# A minibinder against a Verrucomicrobiota four helix bundle protein

Target: MAEKPKDLEERTAEFAEAVRRFVQRLPRTVANIEDVKQLVRASGSVPANCIEANEALGNKDRVMRFRISRQEAKECQLWLRPVNAGENPDIDTERKRLRQEATS

Starting binder: MLTPLEREGERIAREGRRVAAEIRELKREIAANSRPGEEFSPEEEARADRLDREMDRLVRETDEAIEAAERERRRR

Predicted starting complex, target first:
């Protein structure tokens, strides 16, 4: 399948959009406010890093930028914690889905 | 009052913010030093490797905390 490179940039952009919709549904606790800031920043950086890596002038720079993008995707997994949802099962379901998407 | 699980979550978040800040620093340094044909030093690669390992550990600890919280919920 010839969709992997295109899928990555497209998937990361779609992930960032889904995160932005998700955070609007979260309870406005102090912990969530801090986590939302980190999650929004990290999720937006993932597609930006993919674009920068594709524009890199050297193979080593390209590899390092993809490593950073992967690290920021893992950061998204960190901020998608159960405490975000409180005890709302609908929000918790979307949190788990987004966390799984960040793993890929 | 924070339960042991909540205290673990706050520790993970604190360490996560620290590691994330270091990743951002590394990203800025790479952008500042990115030139055609320039190789990254072994020190820079080792730093990236350490940050990869720390983030992997924190994600794993988050997974374990999630499992513990679900187990606690079932116990009542």
């Amino acid at each position: 399948m010839a969709e992997k490179p295109k899928d990555l940039e497209e998937r990361t952009a779609e992930f960032a959009e889904a995160v932005r919709r998700f955070v609007q549904r979260l309870p406005r606790t102090v912990a969530n406010i801090e986590d939302v800031k980190q999650l929004v920043r990290a999720s937006g950086s993932v597609p930006a890093n993919c674009i920068e890596a594709n524009e890199a002038l050297g193979n080593k720079d390209r590899v390092m930028r993809f490593r950073i993008s992967r690290q920021e995707a893992k950061e998204c997994q960190l901020w998608l914690r159960p405490v975000n949802a409180g005890e709302n099962p609908d929000i918790d379901t979307e949190r788990k889905r987004l966390r799984q998407e960040a793993t890929s | 009052m924070l339960t042991p699980l909540e205290r673990e979550g706050e520790r993970i978040a604190r360490e996560g913010r620290r590691v994330a800040a270091e990743i951002r620093e590394l990203k800025r340094e790479i952008a500042a030093n990115s030139r055609p044909g320039e190789e990254f030093s072994p020190e820079e690669e080792a730093r990236a490797d350490r940050l990869d390992r720390e983030m992997d550990r924190l994600v794993r600890e988050t997974d374990e905390a999630i499992e513990a919280a679900e187990r606690e919920r079932r116990r009542r």

The site on this four helix bundle protein lay mainly along target residues Lys60 to Val83, where charged side chains surrounded the hydrophobic Met64, Ile68, Leu78 and Trp79. The binder faced it with two helices and their connecting loop. All structures were computed, and so was every judgment of whether an edit helped, hurt or preserved binding. Each mutant was built on, and compared with, the best design so far.

## The helical face and the loop

G16Y+D52H changed binder Gly16, which grazed target Leu78 and Trp79, and Asp52, which formed a salt bridge with target Arg67 and a hydrogen bond with Gln71. With these edits, the complex was predicted to be less stable. No reliable pose emerged. Tyrosine may have crowded the space left by glycine, or histidine may have been a poor substitute for the acid.

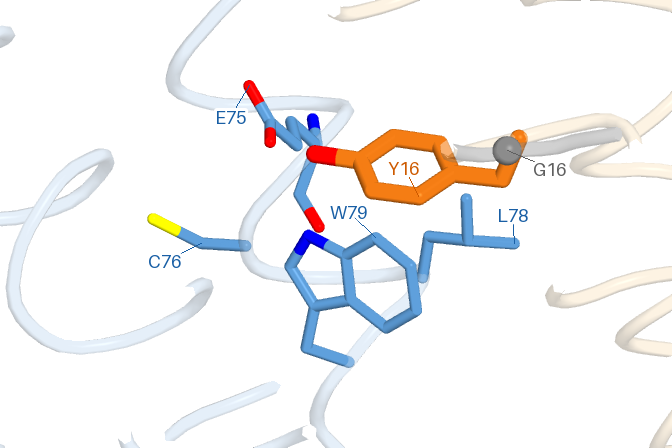
G16Y laid onto the earlier pose near target Leu78 and Trp79, with the old side chain gray, the new one orange and target residues blue. These views use one predicted model apiece and draw its polar contacts as dashes; the text goes by what most predictions agree on, which may be fewer bonds.

A20V+I23M+E38D replaced binder Ala20, against target Glu75, Ile23, against Gln71, and Glu38, which had no steady partner. By the model's reckoning, this mutant was a far stronger binder, and it became the best design so far. The pose shifted: Val20 met target Gln71 and Glu72, Met23 spanned Met64, Arg67, Ile68 and Gln71, and Asp38 brushed Lys60. Flexible methionine plausibly filled that patch better than branched isoleucine, though no edit was isolated.

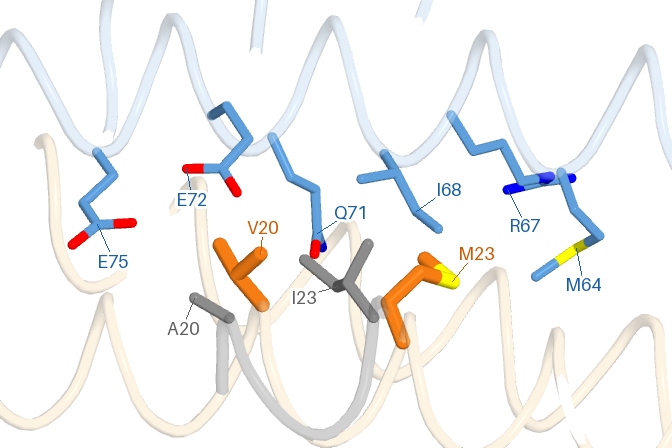
I23M and A20V near target Met64, Ile68, Gln71 and Glu72, with the old binder laid onto the new pose.

D38I+F40Y+E45K altered binder Asp38, at the edge of target Lys60, Phe40, resting on Lys60, Val63 and Met64, and Glu45, which lacked a steady contact. If these edits were made, binding would probably be severely compromised. The model could not place the mutant confidently. Removing two acids and adding a lysine may have clashed with this basic part of the target.

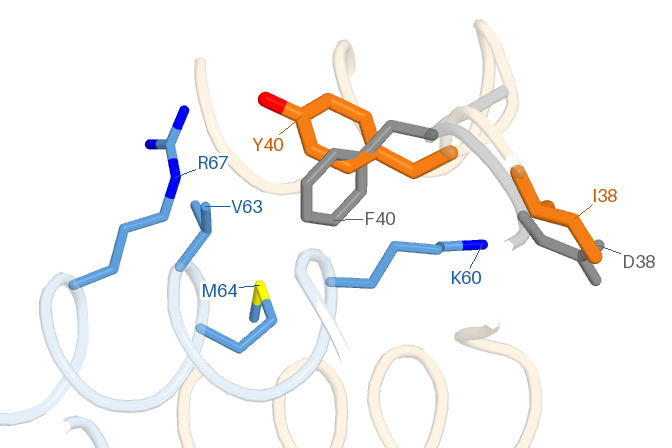
F40Y and D38I laid onto the earlier pose near target Lys60, Val63 and Met64.

R14Y+V20N exchanged binder Arg14, paired with target Glu34, and Val20, against Gln71 and Glu72. The edits appeared inconsequential for predicted binding and were not kept. Tyr14 hydrogen-bonded to target Glu34 and lay on Trp79, while Asn20 hydrogen-bonded to Glu75 and the Gln71 backbone. These contacts may have compensated for those given up.

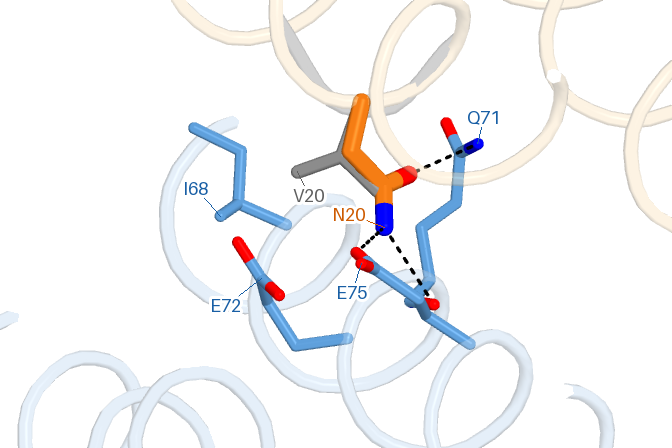
V20N near target Gln71, Glu72 and Glu75.

V20A+E45A+L58E changed the same binder Val20, the unpartnered Glu45, and Leu58, which leaned on target Leu78. Once the binder acquired them, the complex was expected to be much less stable. Its pose was uncertain. Ala20 had been workable in the starting design, so a charge beside target Leu78 was a plausible cause, though the other edits may have contributed.

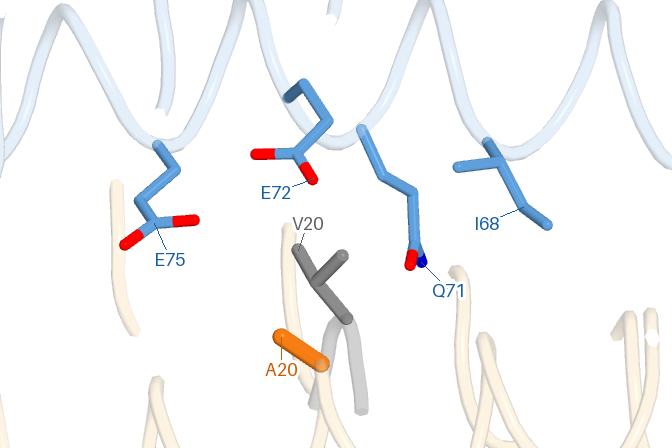
V20A laid onto the earlier pose near target Gln71 and Glu72.

## Around target Lys60 and Met64

E39R+E44R reversed the charges of binder Glu39, whose backbone hydrogen-bonded to target Lys60, and Glu44, which formed a salt bridge with it. The model rated this mutant a far weaker binder and found no dependable pose. Two arginines near that lysine probably turned attraction into repulsion.

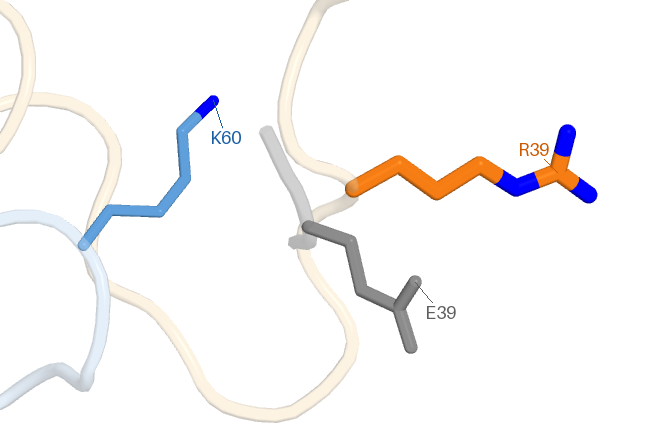
E39R laid onto the earlier pose beside target Lys60.

M23I+A31L+F40A replaced binder Met23 and Phe40, both in contact with target Met64, and Ala31, which touched nothing steadily. With these edits, binding would probably be badly impaired. The mutant had no convincing placement, perhaps because two shorter side chains left target Met64 poorly covered.

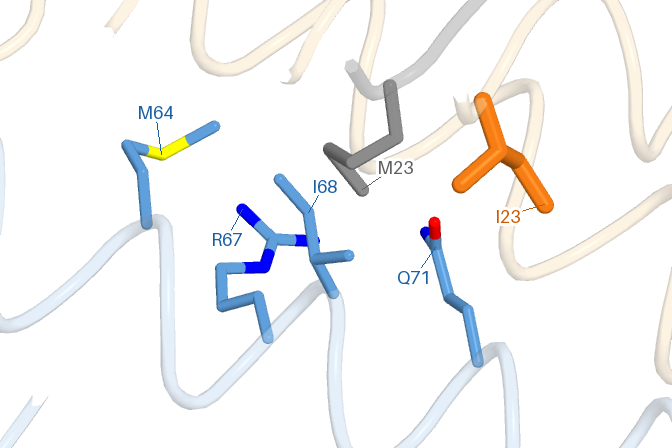
M23I near target Met64, Arg67, Ile68 and Gln71.

E10Q+F40L+T62S changed binder Glu10, barely reaching target Arg81, Phe40, on Lys60, Val63 and Met64, and Thr62, on Leu78. The edits appeared beneficial to predicted binding and were carried forward. Gln10 hydrogen-bonded to target Asp35, Leu40 still covered Lys60 and Met64, and Ser62 made only glancing contacts. Binder Lys27 also gained a salt bridge with target Asp61. The new polar contacts may have helped, and position 40 seemingly needed no aromatic ring.

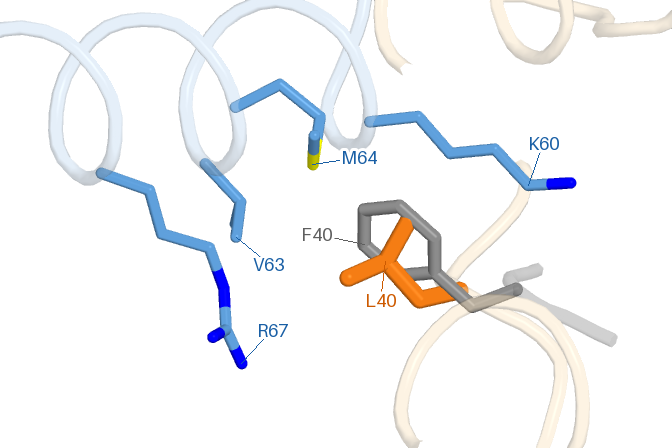
F40L near target Lys60, Val63 and Met64.

## The charged rim

E6N+K27G+E45D altered binder Glu6, against target Val83, Glu45, grazing Arg67, and Lys27, which paired with Asp61 and lay along Met64, Arg65 and Ile68. Given these edits, the modelled complex was less stable. Asp45 gained a salt bridge with target Arg67, but Asn6 lost contact and Gly27 only skimmed Met64. Losing both the lysine's charge and its long hydrocarbon stem was the likeliest cost.

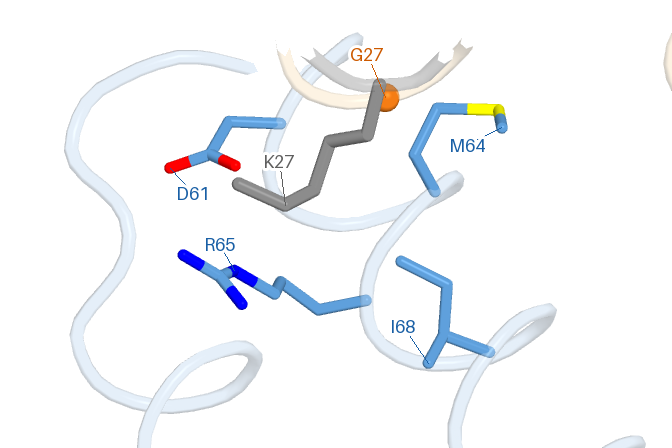
K27G near target Asp61, Met64, Arg65 and Ile68.

E45Y+D63I removed binder Glu45, at the fringe of target Arg67, and Asp63, in a salt bridge with Arg99. By the model's estimate, the mutant bound far more weakly. Each new side chain scarcely reached its arginine. The broken bridge was the clearest change, though lost negative charge near target Arg67 may also have mattered.

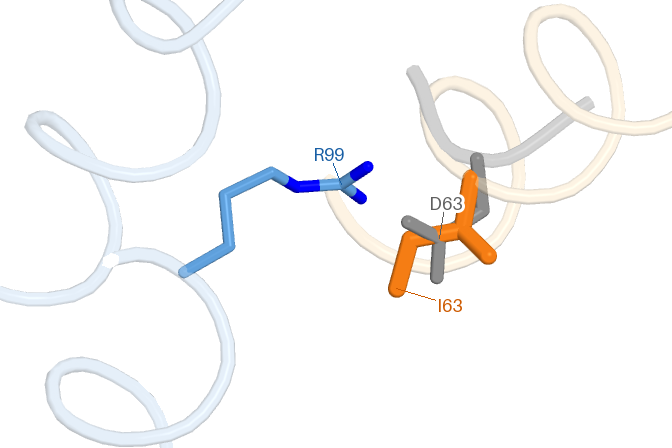
D63I beside target Arg99.

K27H+D38Y replaced binder Lys27, the partner of target Asp61, and Asp38, which rested on Lys60. If both were made, binding would probably suffer greatly. The pose moved, with His27 meeting target Ile68 and Gln71 and Tyr38 meeting Met64. Binder contacts with target Ala31, Leu78 and Val83 disappeared, suggesting that the rings fitted at the expense of the interface's far end.

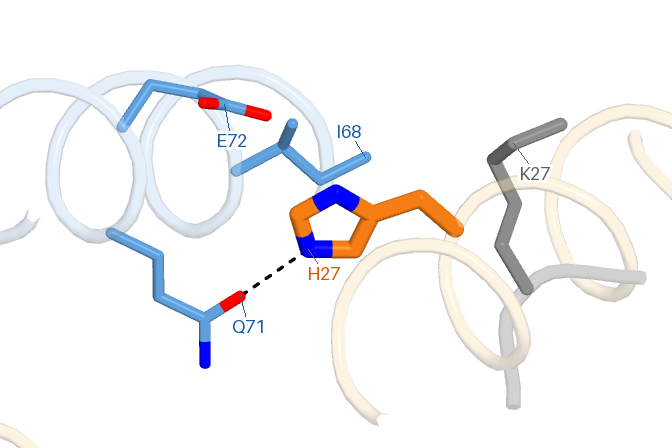
K27H near target Ile68 and Gln71, with the old binder laid onto the new pose.

R24K+A69I changed binder Arg24, which lay on target Ile68 and paired with Glu72 close to the like-charged Arg41, and Ala69, which had no steady contact. The pair appeared favorable for computed binding and joined the best design so far. Lys24 kept the same partners, Ile69 reached target Pro82, and binder Glu70 gained a salt bridge with target Arg95. Extra nonpolar contact with the proline was a reasonable explanation, but neither edit was tried alone.

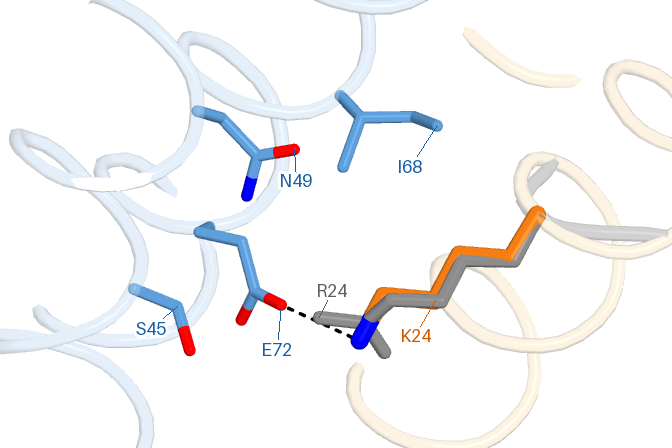
R24K near target Ile68 and Glu72.

## The Met64 and Ile68 patch and its surroundings

M23L+K27R exchanged binder Met23, on target Met64, Arg67, Ile68 and Gln71, and Lys27, bridging to Asp61. With both edits, the complex was predicted to be about as stable as before, and they were not retained. Each new residue kept its predecessor's contacts, suggesting that similar chemistry sufficed.

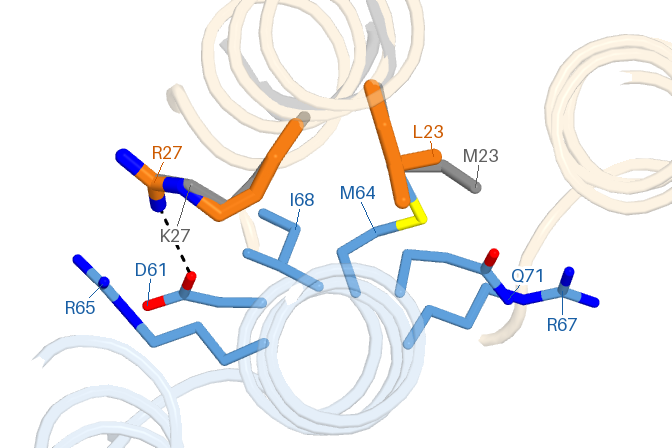
K27R and M23L near target Asp61, Met64, Ile68 and Gln71.

A13S+M23F+L40D altered binder Ala13, on target Leu78 and Trp79, Met23, on the Met64 patch, and Leu40, on Lys60 and Met64. The model judged the mutant a much weaker binder. Ser13 added a hydrogen bond to the target's Leu78 backbone and Phe23 kept the methionine's partners, but Asp40 lost contact and binder Lys27 parted from target Asp61. Position 40 probably needed nonpolar bulk despite the nearby lysine, although strain from Phe23 remained possible.

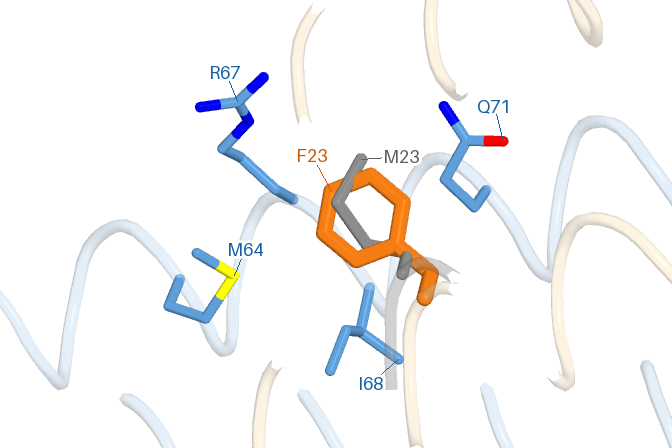
M23F near target Met64, Arg67, Ile68 and Gln71.

V19I+S34A+D38E changed binder Val19, lightly touching target Gln71, and Ser34 and Asp38, both against Lys60. Were these edits made, binding would probably be essentially untouched, and they were left out. Ile19 and Ala34 kept the old contacts, while Glu38 added a salt bridge with target Lys60. That lysine already had an acidic partner in binder Glu44, so another may have added little.

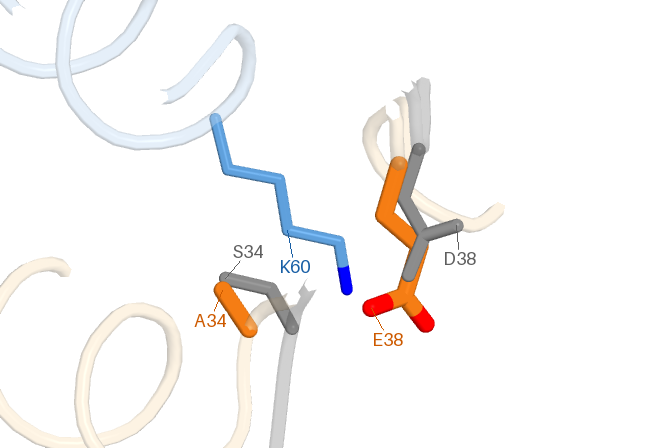
D38E and S34A beside target Lys60.

Q10E+M23L+I66A replaced binder Gln10, by then hydrogen-bonded to target Glu34, Met23, on the Met64 patch, and Ile66, on Pro82 and Arg99. The set appeared detrimental to predicted binding. Leu23 held the same contacts, Ala66 touched only target Pro82, and Glu10 left Glu34, as did binder Arg14. Since Leu23 had been tolerated alongside Arg27, repulsion at position 10 or thinner packing at 66 seemed the likelier cause.

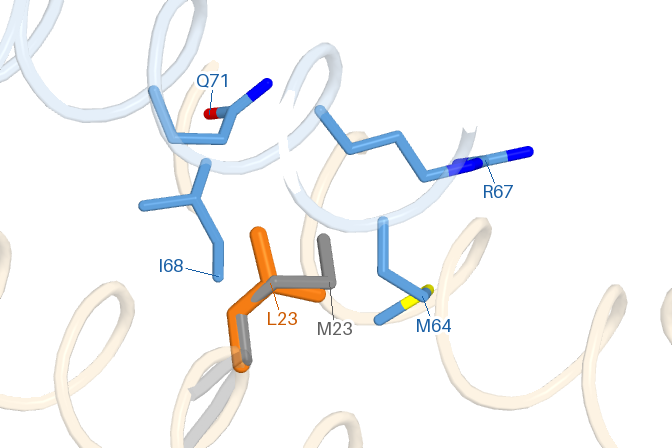
M23L near target Met64, Arg67, Ile68 and Gln71.

## The whole interface

The best design overall carried E10Q+A20V+I23M+R24K+E38D+F40L+T62S+A69I. It had a confidently modelled interface and was predicted to bind far better than the starting binder.

Final binder: MLTPLEREGQRIAREGRRVVAEMKELKREIAANSRPGDELSPEEEARADRLDREMDRLVRESDEAIEAIERERRRR

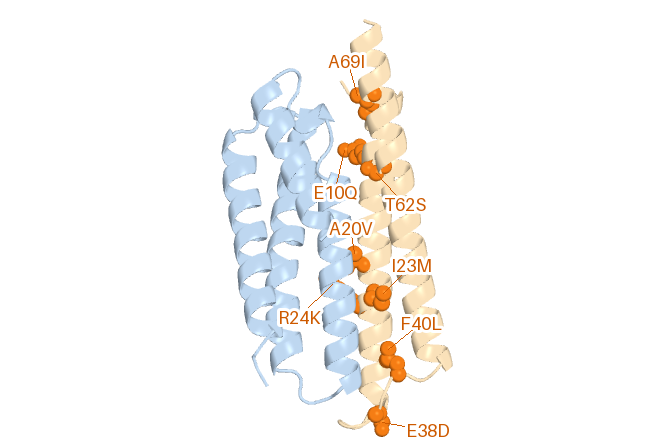
The final complex, with the target pale blue, the binder pale orange and side chains that differ from the start as orange spheres.

The predictions favored nonpolar cover for target Met64 and Ile68: methionine or leucine at binder position 23, leucine or phenylalanine at 40, and lysine or arginine at 27, which also reached target Asp61. Isoleucines at binder positions 66 and 69 suited target Pro82, and glutamine at 10 suited Glu34. Binder position 20 accepted valine or asparagine.

They also favored acids facing the target's basic residues: binder positions 38 and 44 toward Lys60, 45, 49 and 52 toward Arg67, 56 toward Lys74, 63 toward Arg99, and 70 toward Arg95 and Lys96. The changes to avoid, all inferred from combined edits, were positive charge near target Lys60 and Arg67, loss of binder Asp63, a small or charged residue at 40, glycine or histidine at 27, and possibly bulk at 16 or an acid at 58.